The surface this nanobody covers on its target, a Pseudomonas SRPBCC family protein, is made of a helix, nearby loops and a little strand, with greasy side chains lying among acidic ones. Every structure and outcome here comes from a computer prediction, with no laboratory measurement behind it.

Target sequence: MTNAYASIKIDVDADQIWQLMGGFGSLPDWLPFVVESQLSEGGRVRHLKDIEGNVIIERLLSFNEAEKSYRYTIIEGPAPIKDYDSTLRVLTDVSGKSAKVEWFCTFTATHISQAEAESLFTQFYQDGLTALKQAVEAR

Starting nanobody: QVQLVESGGGLVQAGGSLRLSCAASGFTLRLRYAAWYRQAPGKEREWVAAIDAGDGSTKYADSVKGRFTISRDNAKNTVYLQMNSLKPEDTAVYYCYVVRFADYWGQGTQVTVSA

The predicted pose of the binder on its target:
Amino acid sequence: MTNAYASIKIDVDADQIWQLMGGFGSLPDWLPFVVESQLSEGGRVRHLKDIEGNVIIERLLSFNEAEKSYRYTIIEGPAPIKDYDSTLRVLTDVSGKSAKVEWFCTFTATHISQAEAESLFTQFYQDGLTALKQAVEAR
Amino acid sequence: QVQLVESGGGLVQAGGSLRLSCAASGFTLRLRYAAWYRQAPGKEREWVAAIDAGDGSTKYADSVKGRFTISRDNAKNTVYLQMNSLKPEDTAVYYCYVVRFADYWGQGTQVTVSA
């Protein structure tokens, strides 16, 4: 079992972050890696296209508006992994003036070592959270 | 179009050298794990060498340490395998492999080392 974790502090209200991040179809609005997202199955599945032309299909596992969190898996994609279970969530700072966004997962790597896969996904999440911060702050 | 294209394979006498290249197009090799694998006839594909995405550190299979060197040229978007002191046991199809999120394999280039 391999895991990856990244977080970022954004000096804005958590509701502002969630308005952009919290829609299951919203990845193209803040994540440059994803150029298209279309929902099916009542919004529980997202059909993504990445900047390299690959198709990624992901399924929503749980959604919690009050906790500003959702969990999802990959049902089809080009990454050398299986059993992917990922969470994206916003945590309000005790001050209420800033927030922490966490992106973390568990999975099994299929072609590369668990340590290398952990490093790659951690870096992928860090880059994505940096893009989220930039997108939120530009609004 | 996303492509990985290997080149530099061929026939060489034992003790000789070859330099394999793996040129990427349609995406950048920067920030990707890159590796060379090889497969001899009737055997499973085996890992040979890798260069880490993060710190650029290199790792080698014991059978090639001291003889092979993996490197990356981000400006040319190319990964190399310098193979020195080649042995008949090194005869195989060599494959380039890269991954950050999506993984990609090259088509392979034949290396044949004659006695």

Numbering runs sequentially along each chain, not by an antibody scheme. All substitutions are in the binder, and each design is compared with the current lead, initially the starting nanobody.

What happens with phenylalanine 27 to glycine, tyrosine 33 to leucine and aspartate 103 to tyrosine? Phe27 touches target Glu52, Tyr33 rests on target Ile112, Glu116 and Leu120, and Asp103 shares a backbone hydrogen bond with target Pro78. Predicted affinity falls sharply, with no reliable binding position. Losing two contacting rings may contribute.

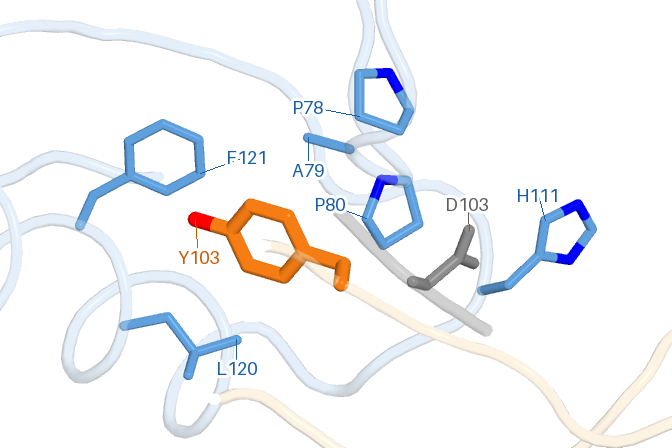
Aspartate 103 to tyrosine near target Pro78 and Pro80, with old side chains gray, new ones orange and the target blue. Only one of the repeated predictions is pictured each time, with dashes for its possible hydrogen bonds; the description keeps to bonds found in a majority of the models.

How do arginine 100 to tyrosine and aspartate 103 to methionine fare? In the CDR3 loop, Arg100 forms a salt bridge with target Asp127, while Asp103 lies against target Pro80. The design comes out far behind in the prediction, its placement uncertain. Neither CDR3 position keeps its charge, which may matter.

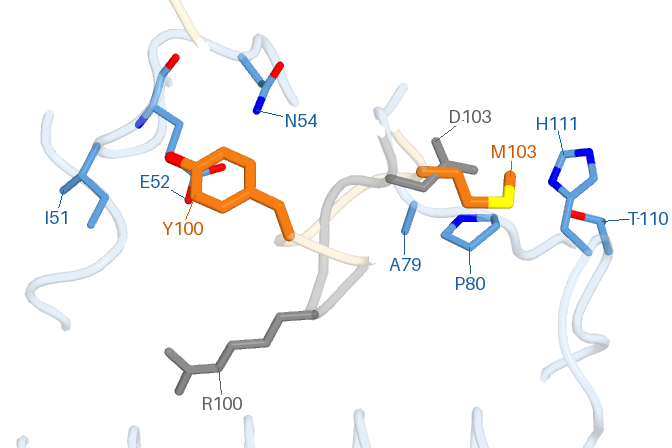
Arginine 100 to tyrosine and aspartate 103 to methionine, superimposed near target Glu52 and Pro80.

What about aspartate 52 to glutamate with phenylalanine 101 to tyrosine? Binder Asp52, in CDR2, has no steady contact; Phe101 nestles among hydrophobic target residues, including Phe33, Ile56, Phe121 and Phe124. Predicted affinity rises, making this the current lead. Tyr101 keeps all its predecessor's partners except target Ile74, and the longer binder Glu52 reaches target Glu116. Added packing may help, though these like charges leave the gain partly unexplained.

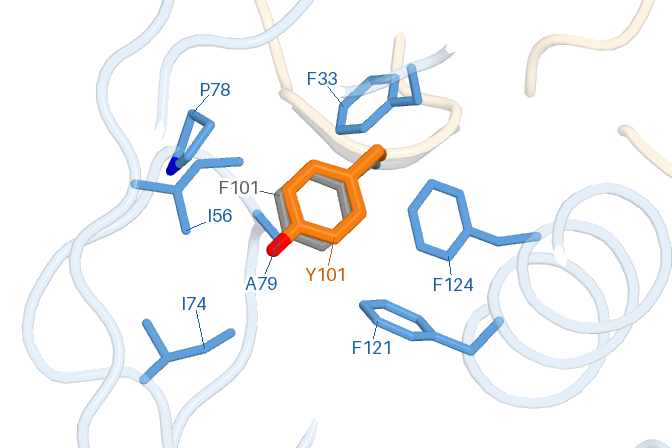
Phenylalanine 101 to tyrosine among target Phe33, Ile56 and Phe124.

What follows from tyrosine 33 to asparagine, tyrosine 97 to asparagine, valine 99 to isoleucine and aspartate 103 to threonine? The first three touch target Ile112, and the last two target Pro80. A steep fall in predicted affinity follows, with no trustworthy arrangement. Small polar asparagines probably cover an isoleucine poorly.

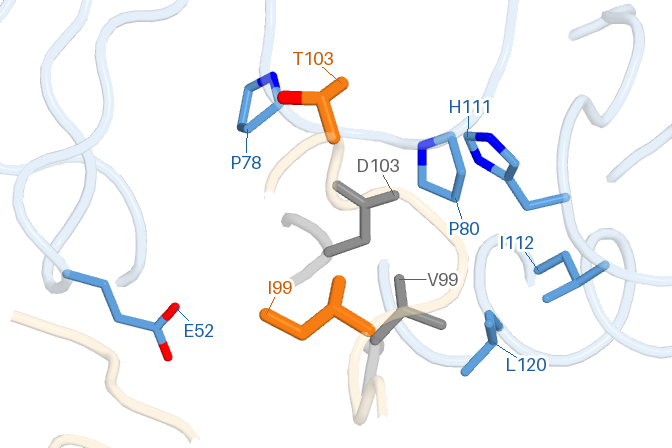
Aspartate 103 to threonine and valine 99 to isoleucine, superimposed near target Pro80 and Ile112.

And phenylalanine 27 to glutamine with tyrosine 101 to arginine? Phe27 now only grazes target Glu52, whereas Tyr101 occupies the hydrophobic pocket. This pair lands far behind in the prediction and cannot be placed reliably. Burying a charge among phenylalanines is a plausible cost.

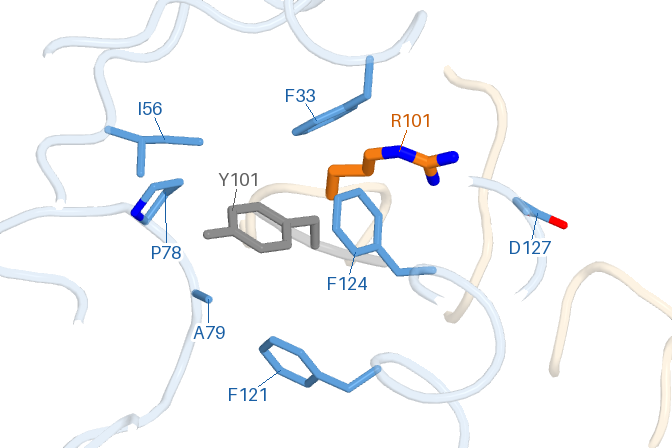
Tyrosine 101 to arginine near target Phe33 and Phe124.

How does the binder take phenylalanine 27 to arginine, glutamate 52 to leucine, tyrosine 97 to phenylalanine and tyrosine 101 to histidine? These residues meet target Glu52, Glu116, Ile112 and the pocket, respectively. Predicted affinity falls heavily, leaving the docking unresolved. Histidine may be too small and polar for the pocket.

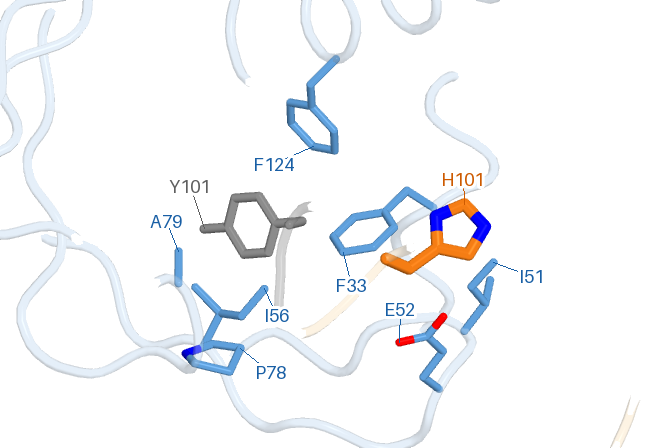
Tyrosine 101 to histidine, superimposed near target Phe33 and Pro78.

What do arginine 32 to leucine, glutamate 52 to arginine and alanine 53 to tyrosine do? Arg32 pairs with target Glu52, binder Glu52 touches target Glu116, and Ala53 bonds to that glutamate through the backbone. The prediction puts this design far behind, without a dependable position. The missing salt bridge or crowding by tyrosine could be responsible.

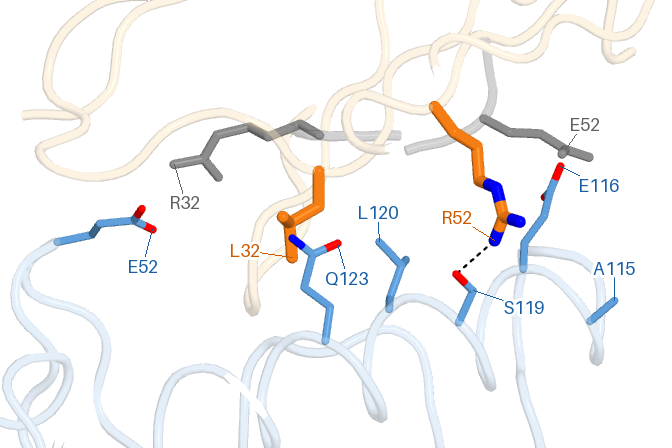
Glutamate 52 to arginine and arginine 32 to leucine, with target Glu52 and Glu116.

What comes of alanine 53 to serine, glycine 54 to arginine and aspartate 103 to glutamate? Ala53 sits against target Glu116 and Leu120, Gly54 brushes target Glu116, and Asp103 holds target Pro78 and Pro80. The design comes out ahead in the prediction and becomes the current lead. Ser53 adds a hydrogen bond to target Glu116, and Arg54 a salt bridge, while Glu103 keeps both prolines and hydrogen-bonds to target His111. These complementary polar partners probably explain the gain, though their shares are unknown.

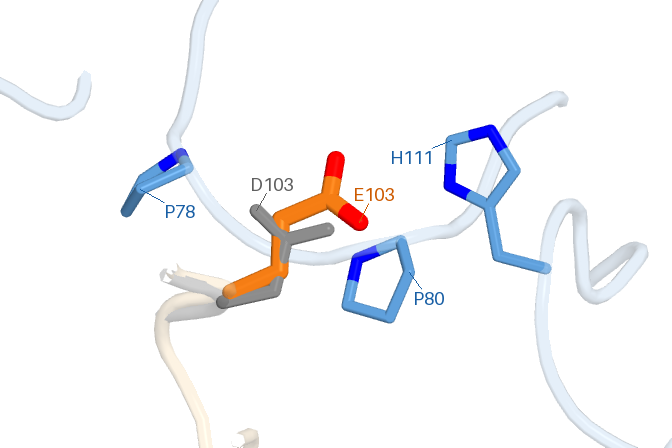
Aspartate 103 to glutamate beside target Pro78, Pro80 and His111.

Where do serine 53 to valine, tyrosine 97 to asparagine and valine 99 to leucine lead? Ser53 bonds to target Glu116, Tyr97 covers target His111 and Ile112, and Val99 touches target Pro80 and Ile112. Predicted affinity falls a long way, and no clear docking emerges. Giving up a hydroxyl and a broad ring could both hurt.

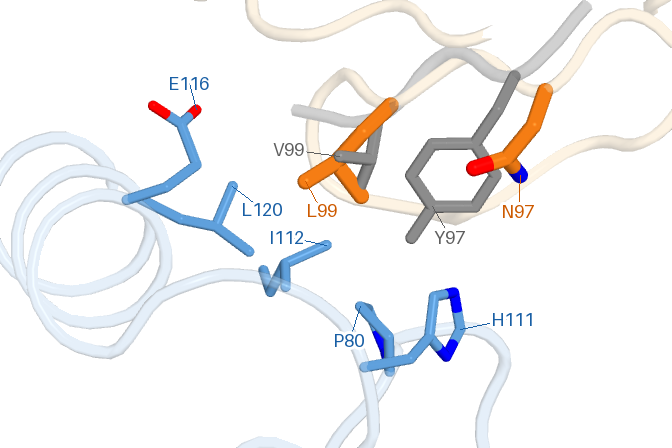
Valine 99 to leucine and tyrosine 97 to asparagine near target Pro80 and Ile112.

What of serine 53 to asparagine with glutamate 103 to valine? The old side chains hydrogen-bond to target Glu116 and His111, respectively. In the prediction, this pair finishes far behind. Both backbone bonds survive, but both side-chain bonds vanish, and Tyr97 leaves target Ile112. Those losses seemingly outweigh new contacts at binder positions 52 and 54.

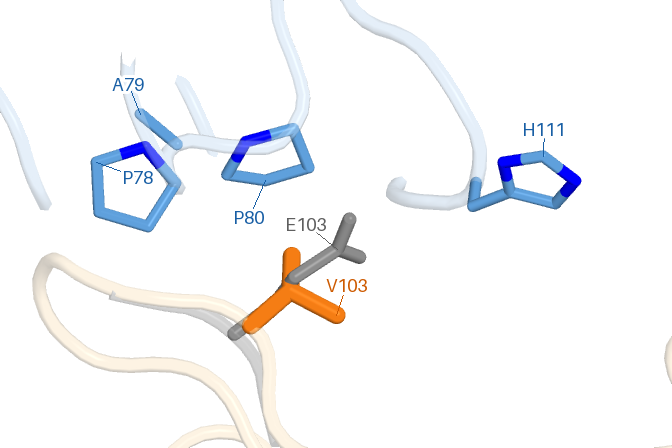
Glutamate 103 to valine beside target Pro80 and His111.

How does CDR1 respond to leucine 29 to valine, leucine 31 to glycine, tyrosine 33 to glycine and alanine 34 to leucine? Only Tyr33 has steady contacts, with target Ile112 and Glu116. Predicted affinity rises, and all four substitutions enter the current lead. Gly33 hardly reaches the target, but binder Glu52 gains a hydrogen bond to target Ser113, and framework Tyr37 settles against target His111. Arg100 loses its salt bridge, and Val99 and Tyr101 lose some packing. The loops may sit more comfortably, but the contacts alone do not explain the improvement.

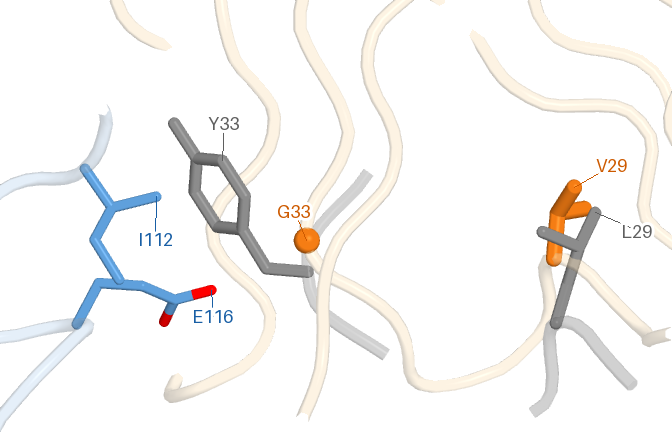
Tyrosine 33 to glycine and leucine 29 to valine, with target Ile112 and Glu116.

What results from tyrosine 97 to glutamate, arginine 100 to leucine and tyrosine 101 to phenylalanine? Tyr97 covers target His111 and Ile112, Arg100 skims target Leu120, and Tyr101 meets target Phe33 and Phe124. The design ends far behind in the prediction, with no settled placement. Phe101 fitted earlier, so suspicion falls more on the other two, especially a charge beside target Ile112.

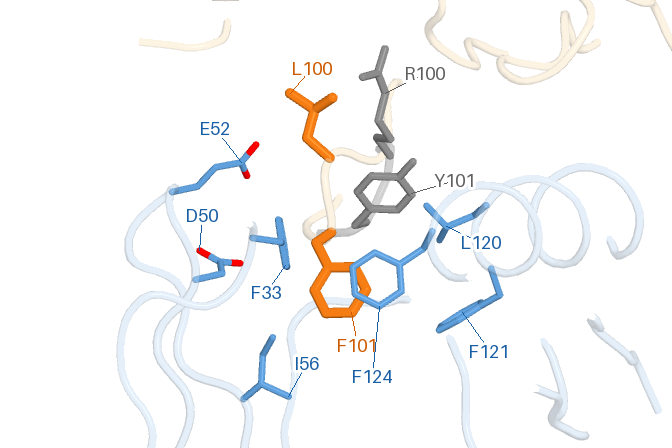
Tyrosine 101 to phenylalanine and arginine 100 to leucine near target Phe33 and Leu120.

How about serine 53 to arginine with arginine 54 to histidine? Both bond to target Glu116, and Arg54 also lies on target Ala115 and Ser119. Predicted affinity falls. Arg53 lacks serine's side-chain bond to target Glu116 but reaches target Ser119 and Leu120, while His54 adds a bond to that glutamate. Binder Tyr104 loses its packing against target Glu52, yet the contacts offer no clear explanation.

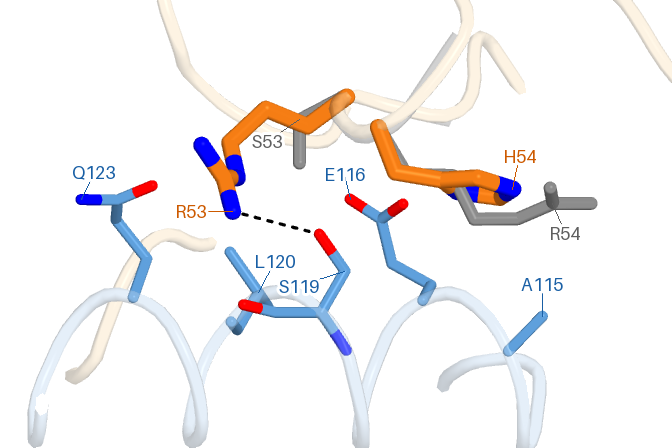
Arginine 54 to histidine and serine 53 to arginine along target Glu116 and Ser119.

What is the effect of tyrosine 97 to threonine and tyrosine 101 to tryptophan? The first ring covers target His111 and Ile112, the second target Phe33 and Phe124. A large fall in predicted affinity results, with the docking in doubt. Threonine may cover too little, or tryptophan may overfill the pocket.

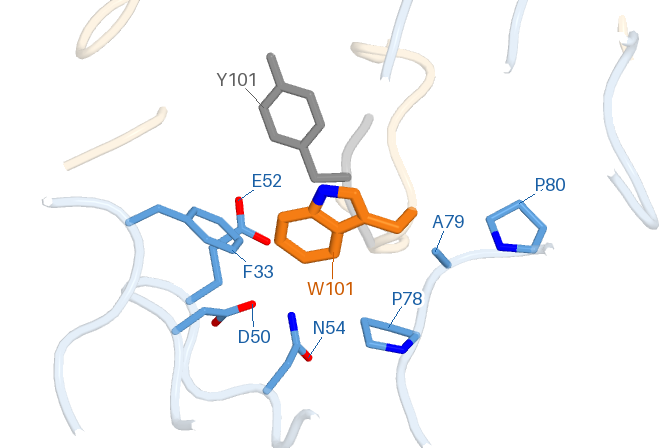
Tyrosine 101 to tryptophan near target Phe33 and Pro78.

What if we combine glycine 33 to serine, glutamate 52 to glutamine, serine 53 to threonine and arginine 100 to asparagine? The first three adjoin target Glu116, binder Glu52 also bonds to target Ser113, and Arg100 grazes target Leu120. This design comes out far behind in the prediction. The binder relocates, with Ser33 and Gln52 on target Leu39 and Asn100 at target Phe63 and Glu65. Even mild changes may together unsettle the original site.

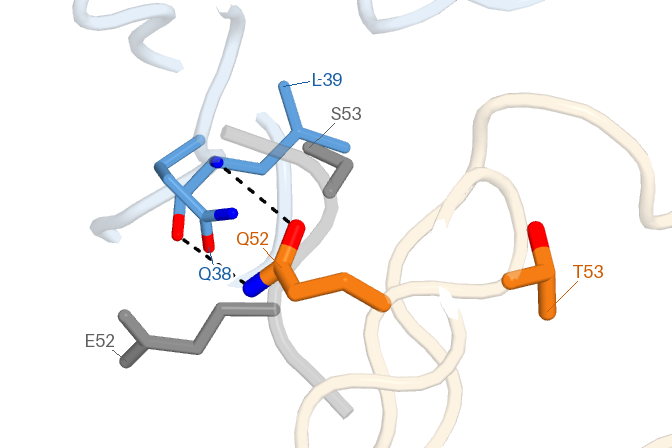
Glutamate 52 to glutamine and serine 53 to threonine, superimposed near target Gln38 and Leu39.

How do glutamate 52 to lysine, tyrosine 97 to serine, tyrosine 101 to lysine and tyrosine 104 to arginine play out? Binder Glu52 bonds to target Ser113, Tyr97 and Tyr101 cover hydrophobic patches, and Tyr104 hydrogen-bonds to target Glu52 and Asn54. Predicted affinity falls drastically, and no credible complex forms. Removing three contacting rings probably costs too much.

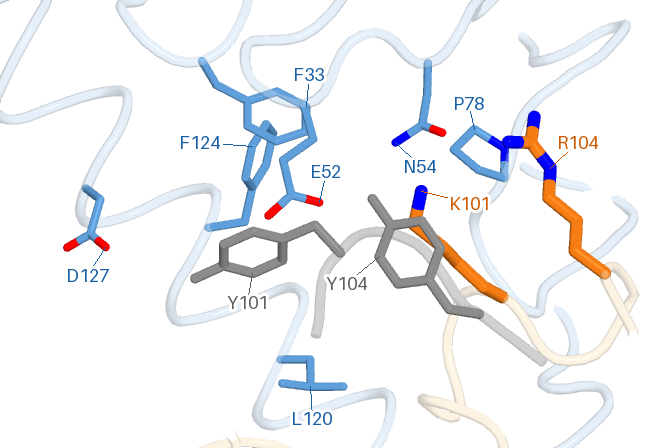
Tyrosine 101 to lysine and tyrosine 104 to arginine, superimposed near target Phe33 and Glu52.

And arginine 32 to glycine, glycine 33 to tyrosine, glutamate 52 to arginine and tyrosine 101 to phenylalanine? The old residues meet target Glu52, Glu116, Ser113 and the pocket, respectively. The prediction places this design behind. Tyr33 and Phe101 pack more widely, but Gly32 loses touch and Arg52 only brushes target Glu116. The lost salt bridge and hydrogen bonds may outweigh that packing.

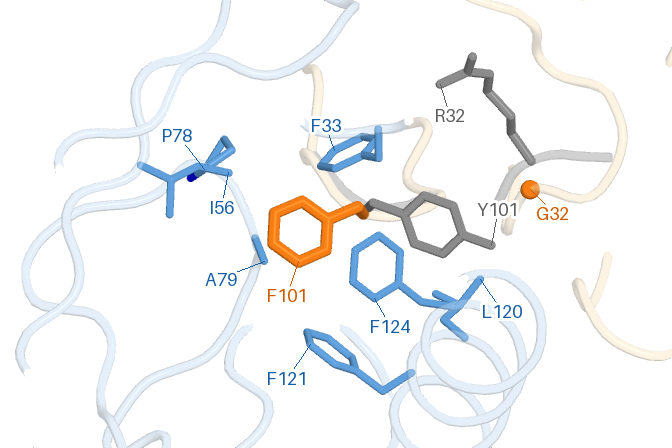
Tyrosine 101 to phenylalanine and arginine 32 to glycine, with target Phe33 and Phe124.

The best design is the lead that emerged from the four CDR1 substitutions. It also carries binder Glu52, Ser53, Arg54, Tyr101 and Glu103, and comes out far ahead of the start in the prediction, with a confidently modelled interface.

Final nanobody: QVQLVESGGGLVQAGGSLRLSCAASGFTVRGRGLAWYRQAPGKEREWVAAIESRDGSTKYADSVKGRFTISRDNAKNTVYLQMNSLKPEDTAVYYCYVVRYAEYWGQGTQVTVSA

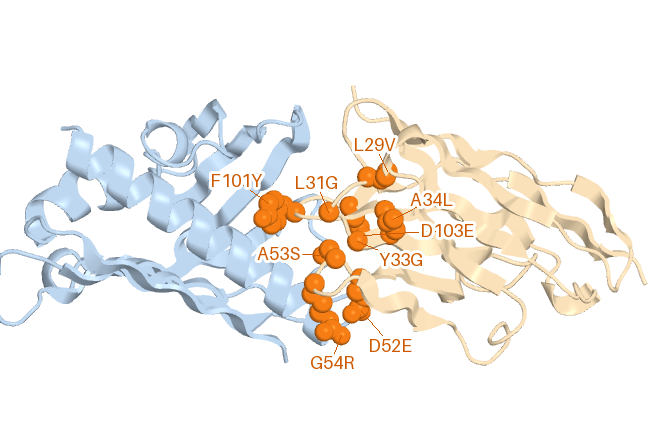
The final complex, with target pale blue, binder pale orange and side chains differing from the start as orange spheres.

Although no substitution is tested alone, the predictions favor a recognizable pattern. CDR3 does best with Tyr101 against target Phe33 and Phe124, Tyr97 over target His111 and Ile112, and compact Val99 on target Pro80. Around these, they favor polar partners: Glu103 for target His111, with its backbone holding target Pro78, and Arg32 and Tyr104 for target Glu52. Along the helix, they favor small, hydrogen-bonding Ser53 and long Arg54 at target Glu116, with binder Glu52 reaching target Ser113. Position 33 can do without a ring, at least alongside the other CDR1 changes. The designs to avoid, by these predictions, replace Tyr97, put charged or oversized side chains at 101, remove Arg32, or give up the side-chain hydrogen bonds at 53 and 103.